Student: The target is a Campylobacter autotransporter outer membrane beta-barrel domain-containing protein, possibly just one domain: MARVYGSYVYDFQAKKALGDEDDTTIKWNTHKFIIGADYTPTIAQDFKLILGGYTGYSRLNLKVSDKEDGTEKGNANGWILGAKIGGEYALDAHNAVEFGIKADRTDYGKIDKFELKDIKETNVGLYLGYTYKF

The starting minibinder is: LSVRKLSAYLYFYSDGEETLKLQLDLNETTRTIPVKDSGRIEALRKALESSDFDGIELVKAEPYDDDDGKYYYFEFRREI

Structures and outcomes alike are computed predictions, with nothing measured in a lab.

The first mutant changes binder Phe12 and Thr32, backbone-paired with target Val4 and Lys120, and Thr19 and Pro34, touching target Lys133 and Lys117. With Phe12Gln, Thr19Ser, Thr32Lys and Pro34Ser, does the binder become less sticky?

Tutor: No, it is predicted to be stickier, and becomes the working design. Ser34 gains a backbone hydrogen bond with target Lys117. A small residue offering the NH that proline lacks may help, though no substitution is isolated.

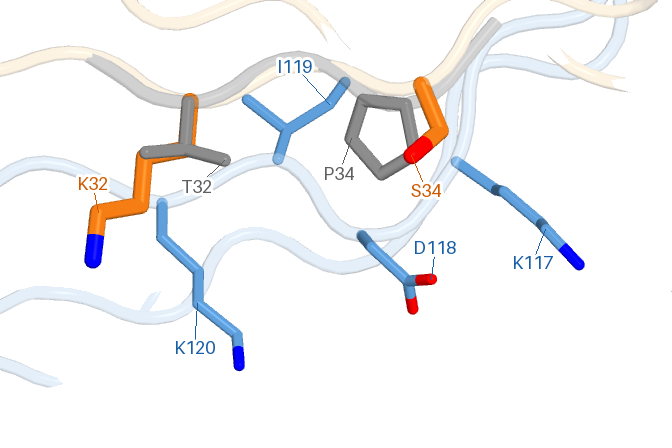
Pro34Ser and Thr32Lys, old side chains gray and new orange, with target Lys117 to Lys120 in blue. These views use one predicted model apiece and draw its polar contacts as dashes; only those that persist from model to model count as bonds in the text.

Student: Binder Tyr9 touches target Tyr5 and Ser7, Leu10 and Leu26 pair with target Gly6 and Leu126, and Tyr71 meets target Lys117. What's the outcome of Tyr9Phe, Leu10Tyr, Leu26Tyr and Tyr71Thr?

Tutor: A predicted reduction in binding. Tyr10 takes over Tyr9's packing, while Thr71 only grazes target Lys117. Either rearrangement could be costly.

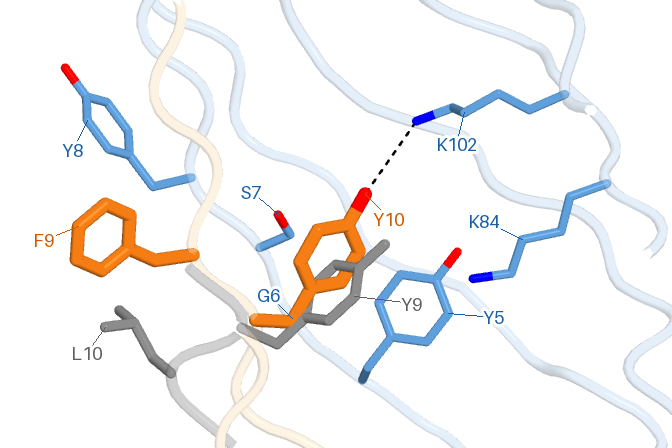
Tyr9Phe and Leu10Tyr with target Tyr5, Ser7, Tyr8 and Lys102.

Student: Binder Glu28 pairs with target Val124. Would Glu28Phe strengthen binding?

Tutor: No, it is expected to weaken. That backbone bond survives, but binder Tyr11 and Gln12 lose contacts far away, for no evident local reason.

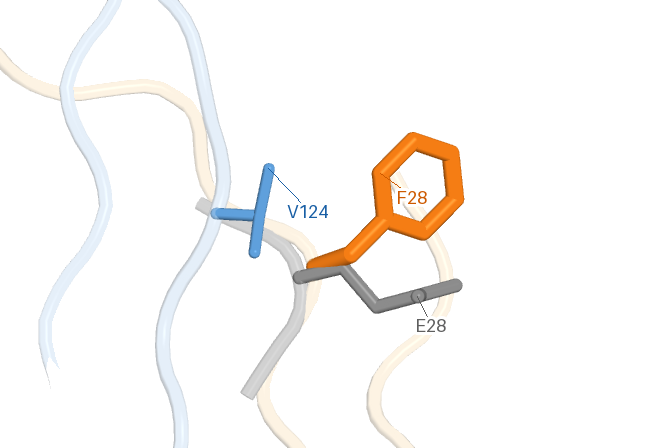
Glu28Phe with target Val124.

Student: Beside Glu28, binder Thr29 hydrogen-bonds to target Asn123, while Val35 and Asp52 touch target Leu116 and Leu18. True or false: Glu28Leu, Thr29Asp, Val35Thr and Asp52Ile make a weaker binder.

Tutor: True, far weaker in the prediction. Asp29 loses the hydrogen bond and sits near target Asp11, and Thr35 scarcely reaches target Leu116. Repulsion and lost hydrophobic packing may both contribute.

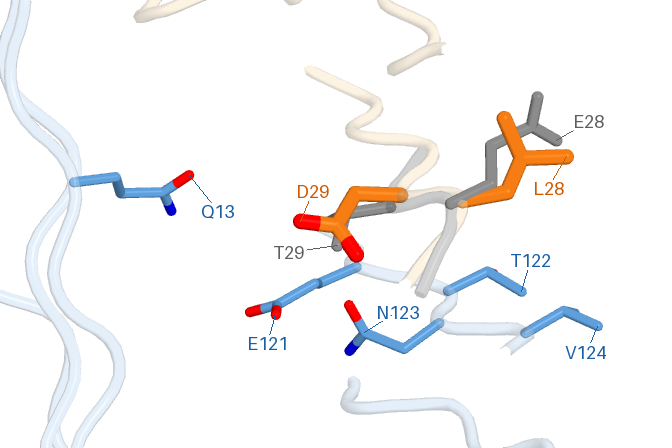
Thr29Asp and Glu28Leu with target Glu121 to Val124.

Student: Binder Lys21 forms a salt bridge with target Glu98; Lys5, Gln12 and Thr29 touch target Tyr10, Tyr5 and Asn123. Tell me whether Lys5Trp, Gln12Ser, Lys21Asn and Thr29Tyr affect binding.

Tutor: They seem to: modelled binding weakens. Asn21 hydrogen-bonds to target Tyr130 and Thr131, perhaps a poor trade for the bridge, although the other substitutions could matter too.

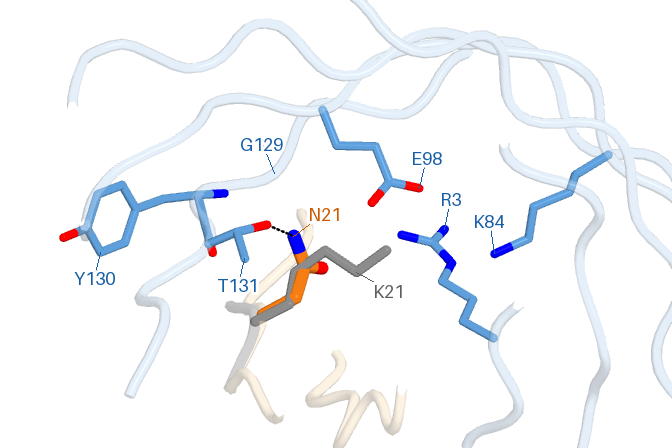
Lys21Asn with target Glu98, Tyr130 and Thr131.

Student: Binder Gln12 touches target Arg3, Tyr13 pairs with target Val4, and Asp52 and Phe53 meet target Leu18 and Lys15. Do Gln12Lys, Tyr13Ile, Asp52Glu and Phe53Asp make it less sticky?

Tutor: Yes, it is predicted to be less sticky. Glu52 and Asp53 keep no lasting target contact, so lost loop packing is one possible cause.

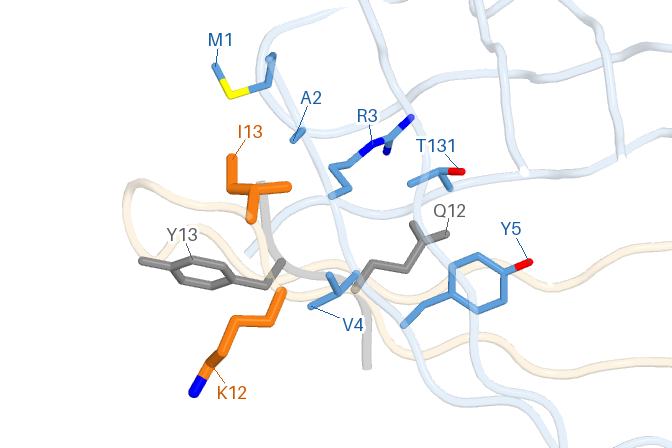
Gln12Lys and Tyr13Ile with target Met1 to Tyr5.

Student: Binder Tyr71 rests against target Lys117. What comes of Tyr71Glu?

Tutor: A large reduction in predicted binding, with no reliable bound structure to inspect. An aromatic ring against the lysine may matter more than an opposite charge.

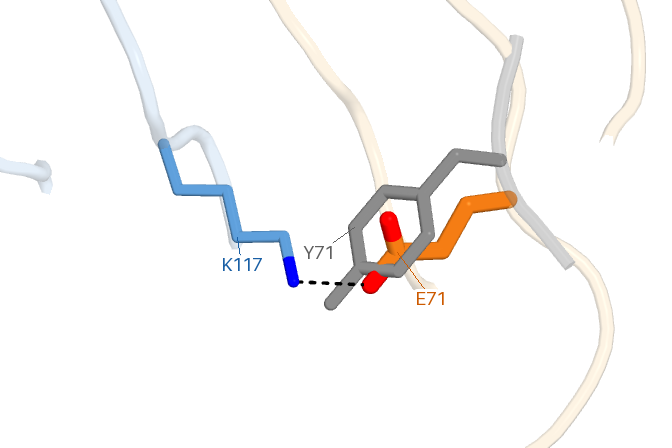
Tyr71Glu with target Lys117.

Student: Binder Arg4 just brushes target Asp11. Would binding get stronger with Arg4Lys?

Tutor: No, it is expected to stay about the same, so Arg4 stays. Lys4 finds no steady partner, and there was probably little to lose.

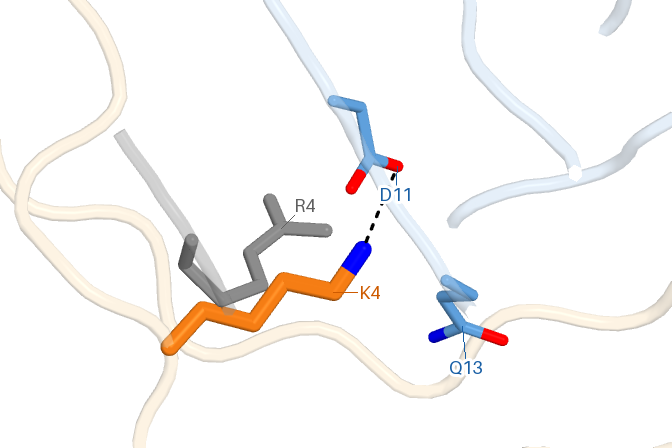
Arg4Lys with target Asp11 and Gln13.

Student: Binder Asp25 bridges to target Lys102, and Ala47 nestles against target Ala17, Thr24 and Ile26. True or false: Asp25Glu with Ala47Phe weakens binding.

Tutor: True, as modelled. Glu25 keeps the salt bridge and Phe47 reaches target Lys15 and Lys16, but binder Leu48 loses target Ile26. The bulky ring may unseat the helix.

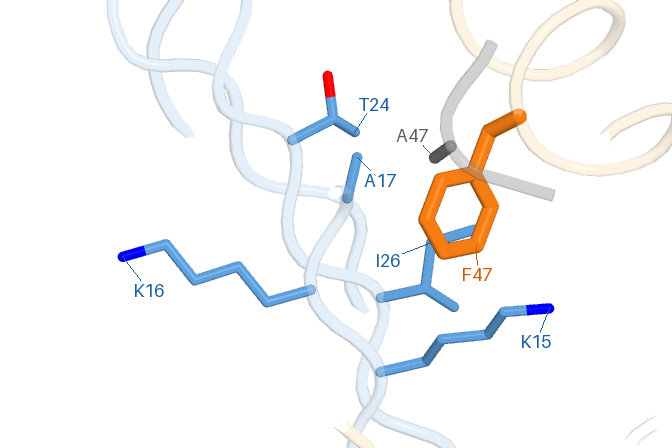
Ala47Phe with target Lys15 to Ala17, Thr24 and Ile26.

Student: Binder Ile41, in a loop, has no stable target contact. Does Ile41Ala affect binding?

Tutor: It seems to: predicted binding improves, and Ala41 joins the working design. Both it and binder Arg40 now lie against target Glu115, suggesting that less bulk lets the loop settle closer.

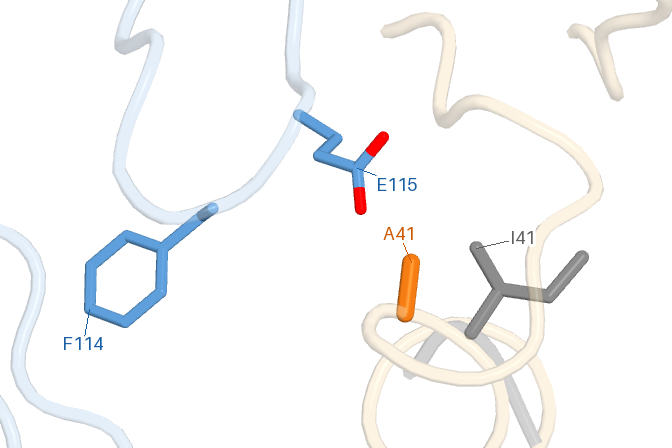
Ile41Ala with target Phe114 and Glu115.

Student: Binder Leu24 pairs with target Leu128, Thr29 and Arg40 touch target Glu121 and Glu115, and Leu44 sits among target Ile26, Val64, Phe114 and Leu116. Is it less sticky with Leu24Gly, Thr29Lys, Arg40His and Leu44Lys?

Tutor: Yes, by prediction, despite Lys29's new salt bridges to target Asp11 and Glu121. Lys44 retains only target Phe114. Charge in a hydrophobic patch, or flexible glycine in a strand, may outweigh the gains.

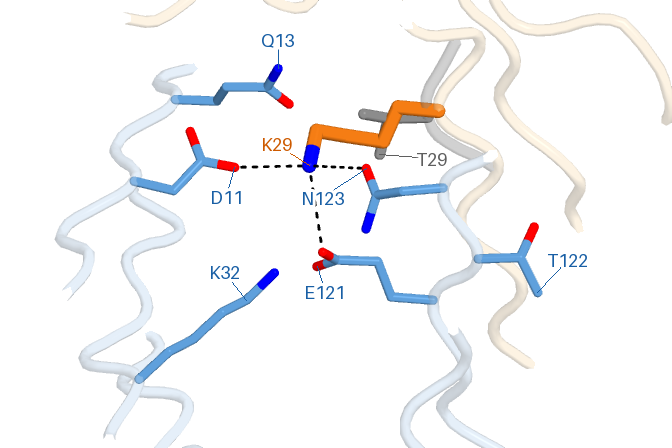
Thr29Lys with target Asp11, Lys32, Glu121 and Asn123.

Student: Binder Gln12 lies against target Arg3 and Tyr5, while Phe76 has no steady target partner. What's the outcome of Gln12Val and Phe76Tyr?

Tutor: A computed improvement in binding, and both are carried forward. Val12 pairs with target Val4, and binder Ala8 with target Tyr8; Tyr76 stays off the interface. Valine's preference for strands may help the pairing shift, but its effect isn't isolated.

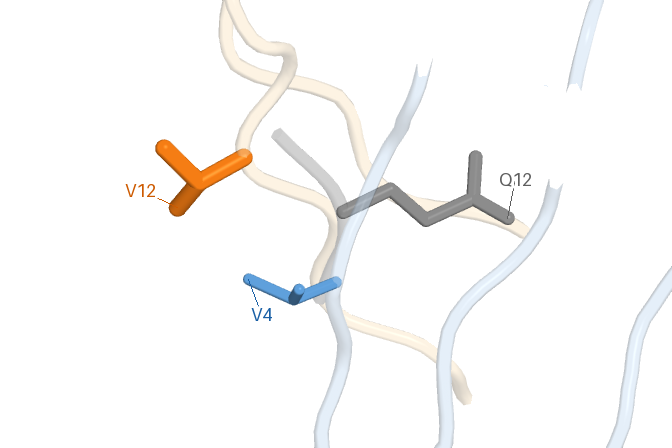
Gln12Val with target Val4, the old binder overlaid on the new pose.

Student: Binder Ser14 hydrogen-bonds to target Ala2, and Asp15 touches target Met1. Would Ser14Tyr and Asp15Tyr strengthen binding?

Tutor: No, predicted binding weakens instead. Tyr14 pairs with target Val4, and binder Lys5 and Ser7 lose target Val9. Two large rings in this turn may push the strand out of register.

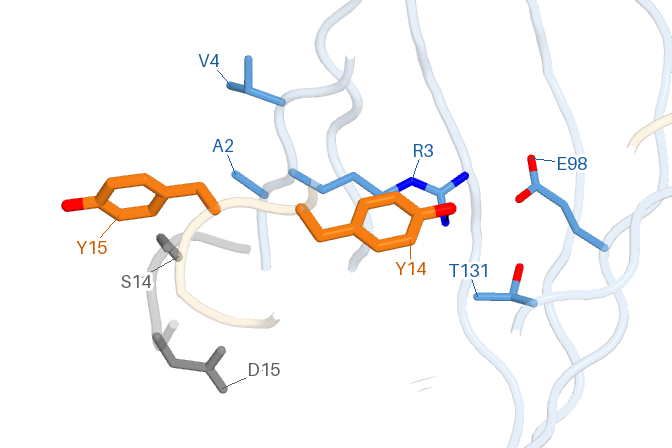
Ser14Tyr and Asp15Tyr with target Ala2 to Val4, the old binder overlaid on the new pose.

Student: Binder Val12 and Glu28 pair with target Val4 and Val124, Asn27 touches target Asn123, and Arg40 bridges to target Glu115. True or false: Val12Glu, Asn27Asp, Glu28Asn and Arg40Ile weaken binding.

Tutor: True, in the prediction. Both backbone pairings persist, but Ile40 cannot form the salt bridge, which plausibly explains part of the loss.

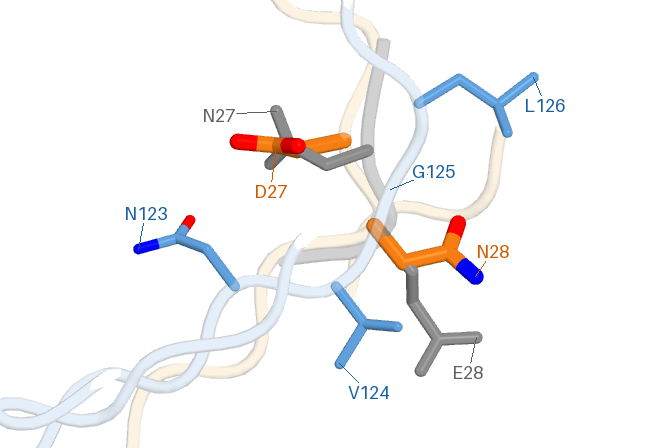
Asn27Asp and Glu28Asn with target Asn123 to Leu126.

Student: Binder Ser34 pairs with target Lys117. Tell me whether Ser34Ile affects binding.

Tutor: It seems to: computed binding weakens sharply. Ile34 adds a backbone bond to target Asp118, yet binder Ile33 and Leu44 lose target Ile119 and Val64. The branched side chain may disturb that hydrophobic packing.

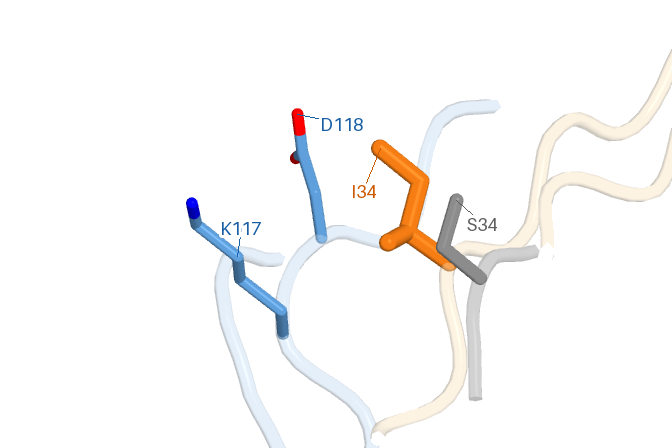
Ser34Ile with target Lys117 and Asp118.

Student: Binder Lys5 touches target Val9 and Asp11, near target Lys32. Does Lys5Glu make it less sticky?

Tutor: No, it is modelled as about equally sticky, so Lys5 stays. Glu5 gains a salt bridge to target Lys32 but loses a hydrogen bond to target Asn123, perhaps an even trade.

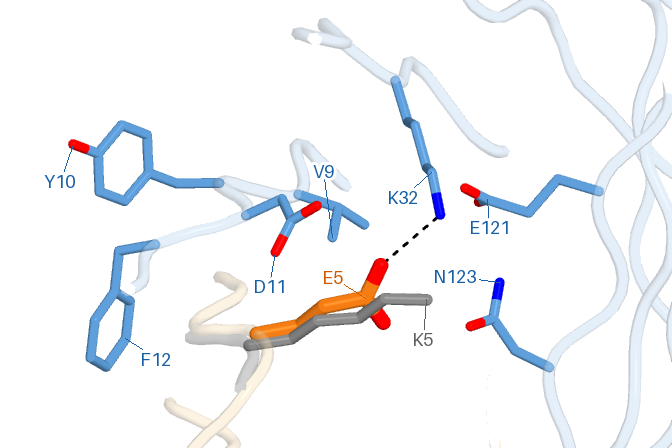
Lys5Glu with target Val9, Asp11, Lys32 and Asn123.

Student: Binder Ser38 hydrogen-bonds to target Glu115. What's the outcome of Ser38Tyr?

Tutor: A large drop in predicted binding. Tyr38 has no lasting target contact, and binder Arg40 loses its bridge to that glutamate. The ring is probably too big for this loop.

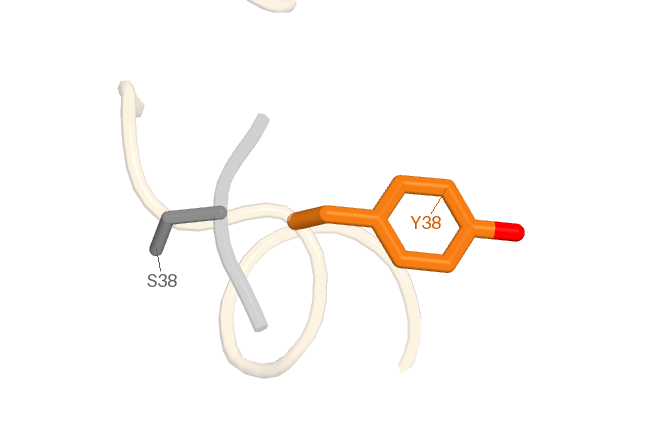
Ser38Tyr, the old binder overlaid on the new pose, with no target residue near enough to draw.

Student: Which design comes out best?

Tutor: The one carrying Phe12Val, Thr19Ser, Thr32Lys, Pro34Ser, Ile41Ala and Phe76Tyr, predicted to bind far better than the start: LSVRKLSAYLYVYSDGEESLKLQLDLNETTRKISVKDSGRAEALRKALESSDFDGIELVKAEPYDDDDGKYYYFEYRREI

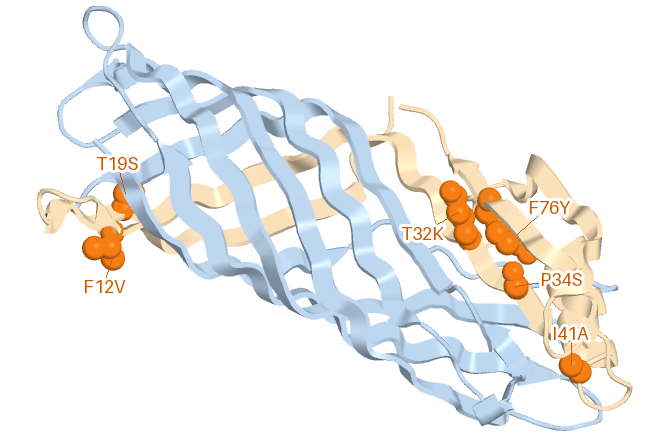
The final complex, target pale blue and binder pale orange, with side chains that differ from the start as orange spheres.

Student: So what does this target want from a binder?

Tutor: The predictions favor two strands pairing with the target's sheet edges: binder residues 4 to 14 along target Phe12 to Ala2, and 18 to 36 along target Phe134 to Glu115. On the binder, they favor strand-friendly Val12, small residues at 34, 38 and 41, Arg40 beside target Glu115, and aromatic Tyr71 against target Lys117.

Less certainly, since these positions changed only in groups, they favor hydrophobic binder Val35, Leu44 and Phe53, compact Ala47, and Lys21 facing target Glu98. They disfavor replacing binder Glu28, crowding the turn at 14 and 15, and gaining polar contacts at the expense of hydrophobic packing.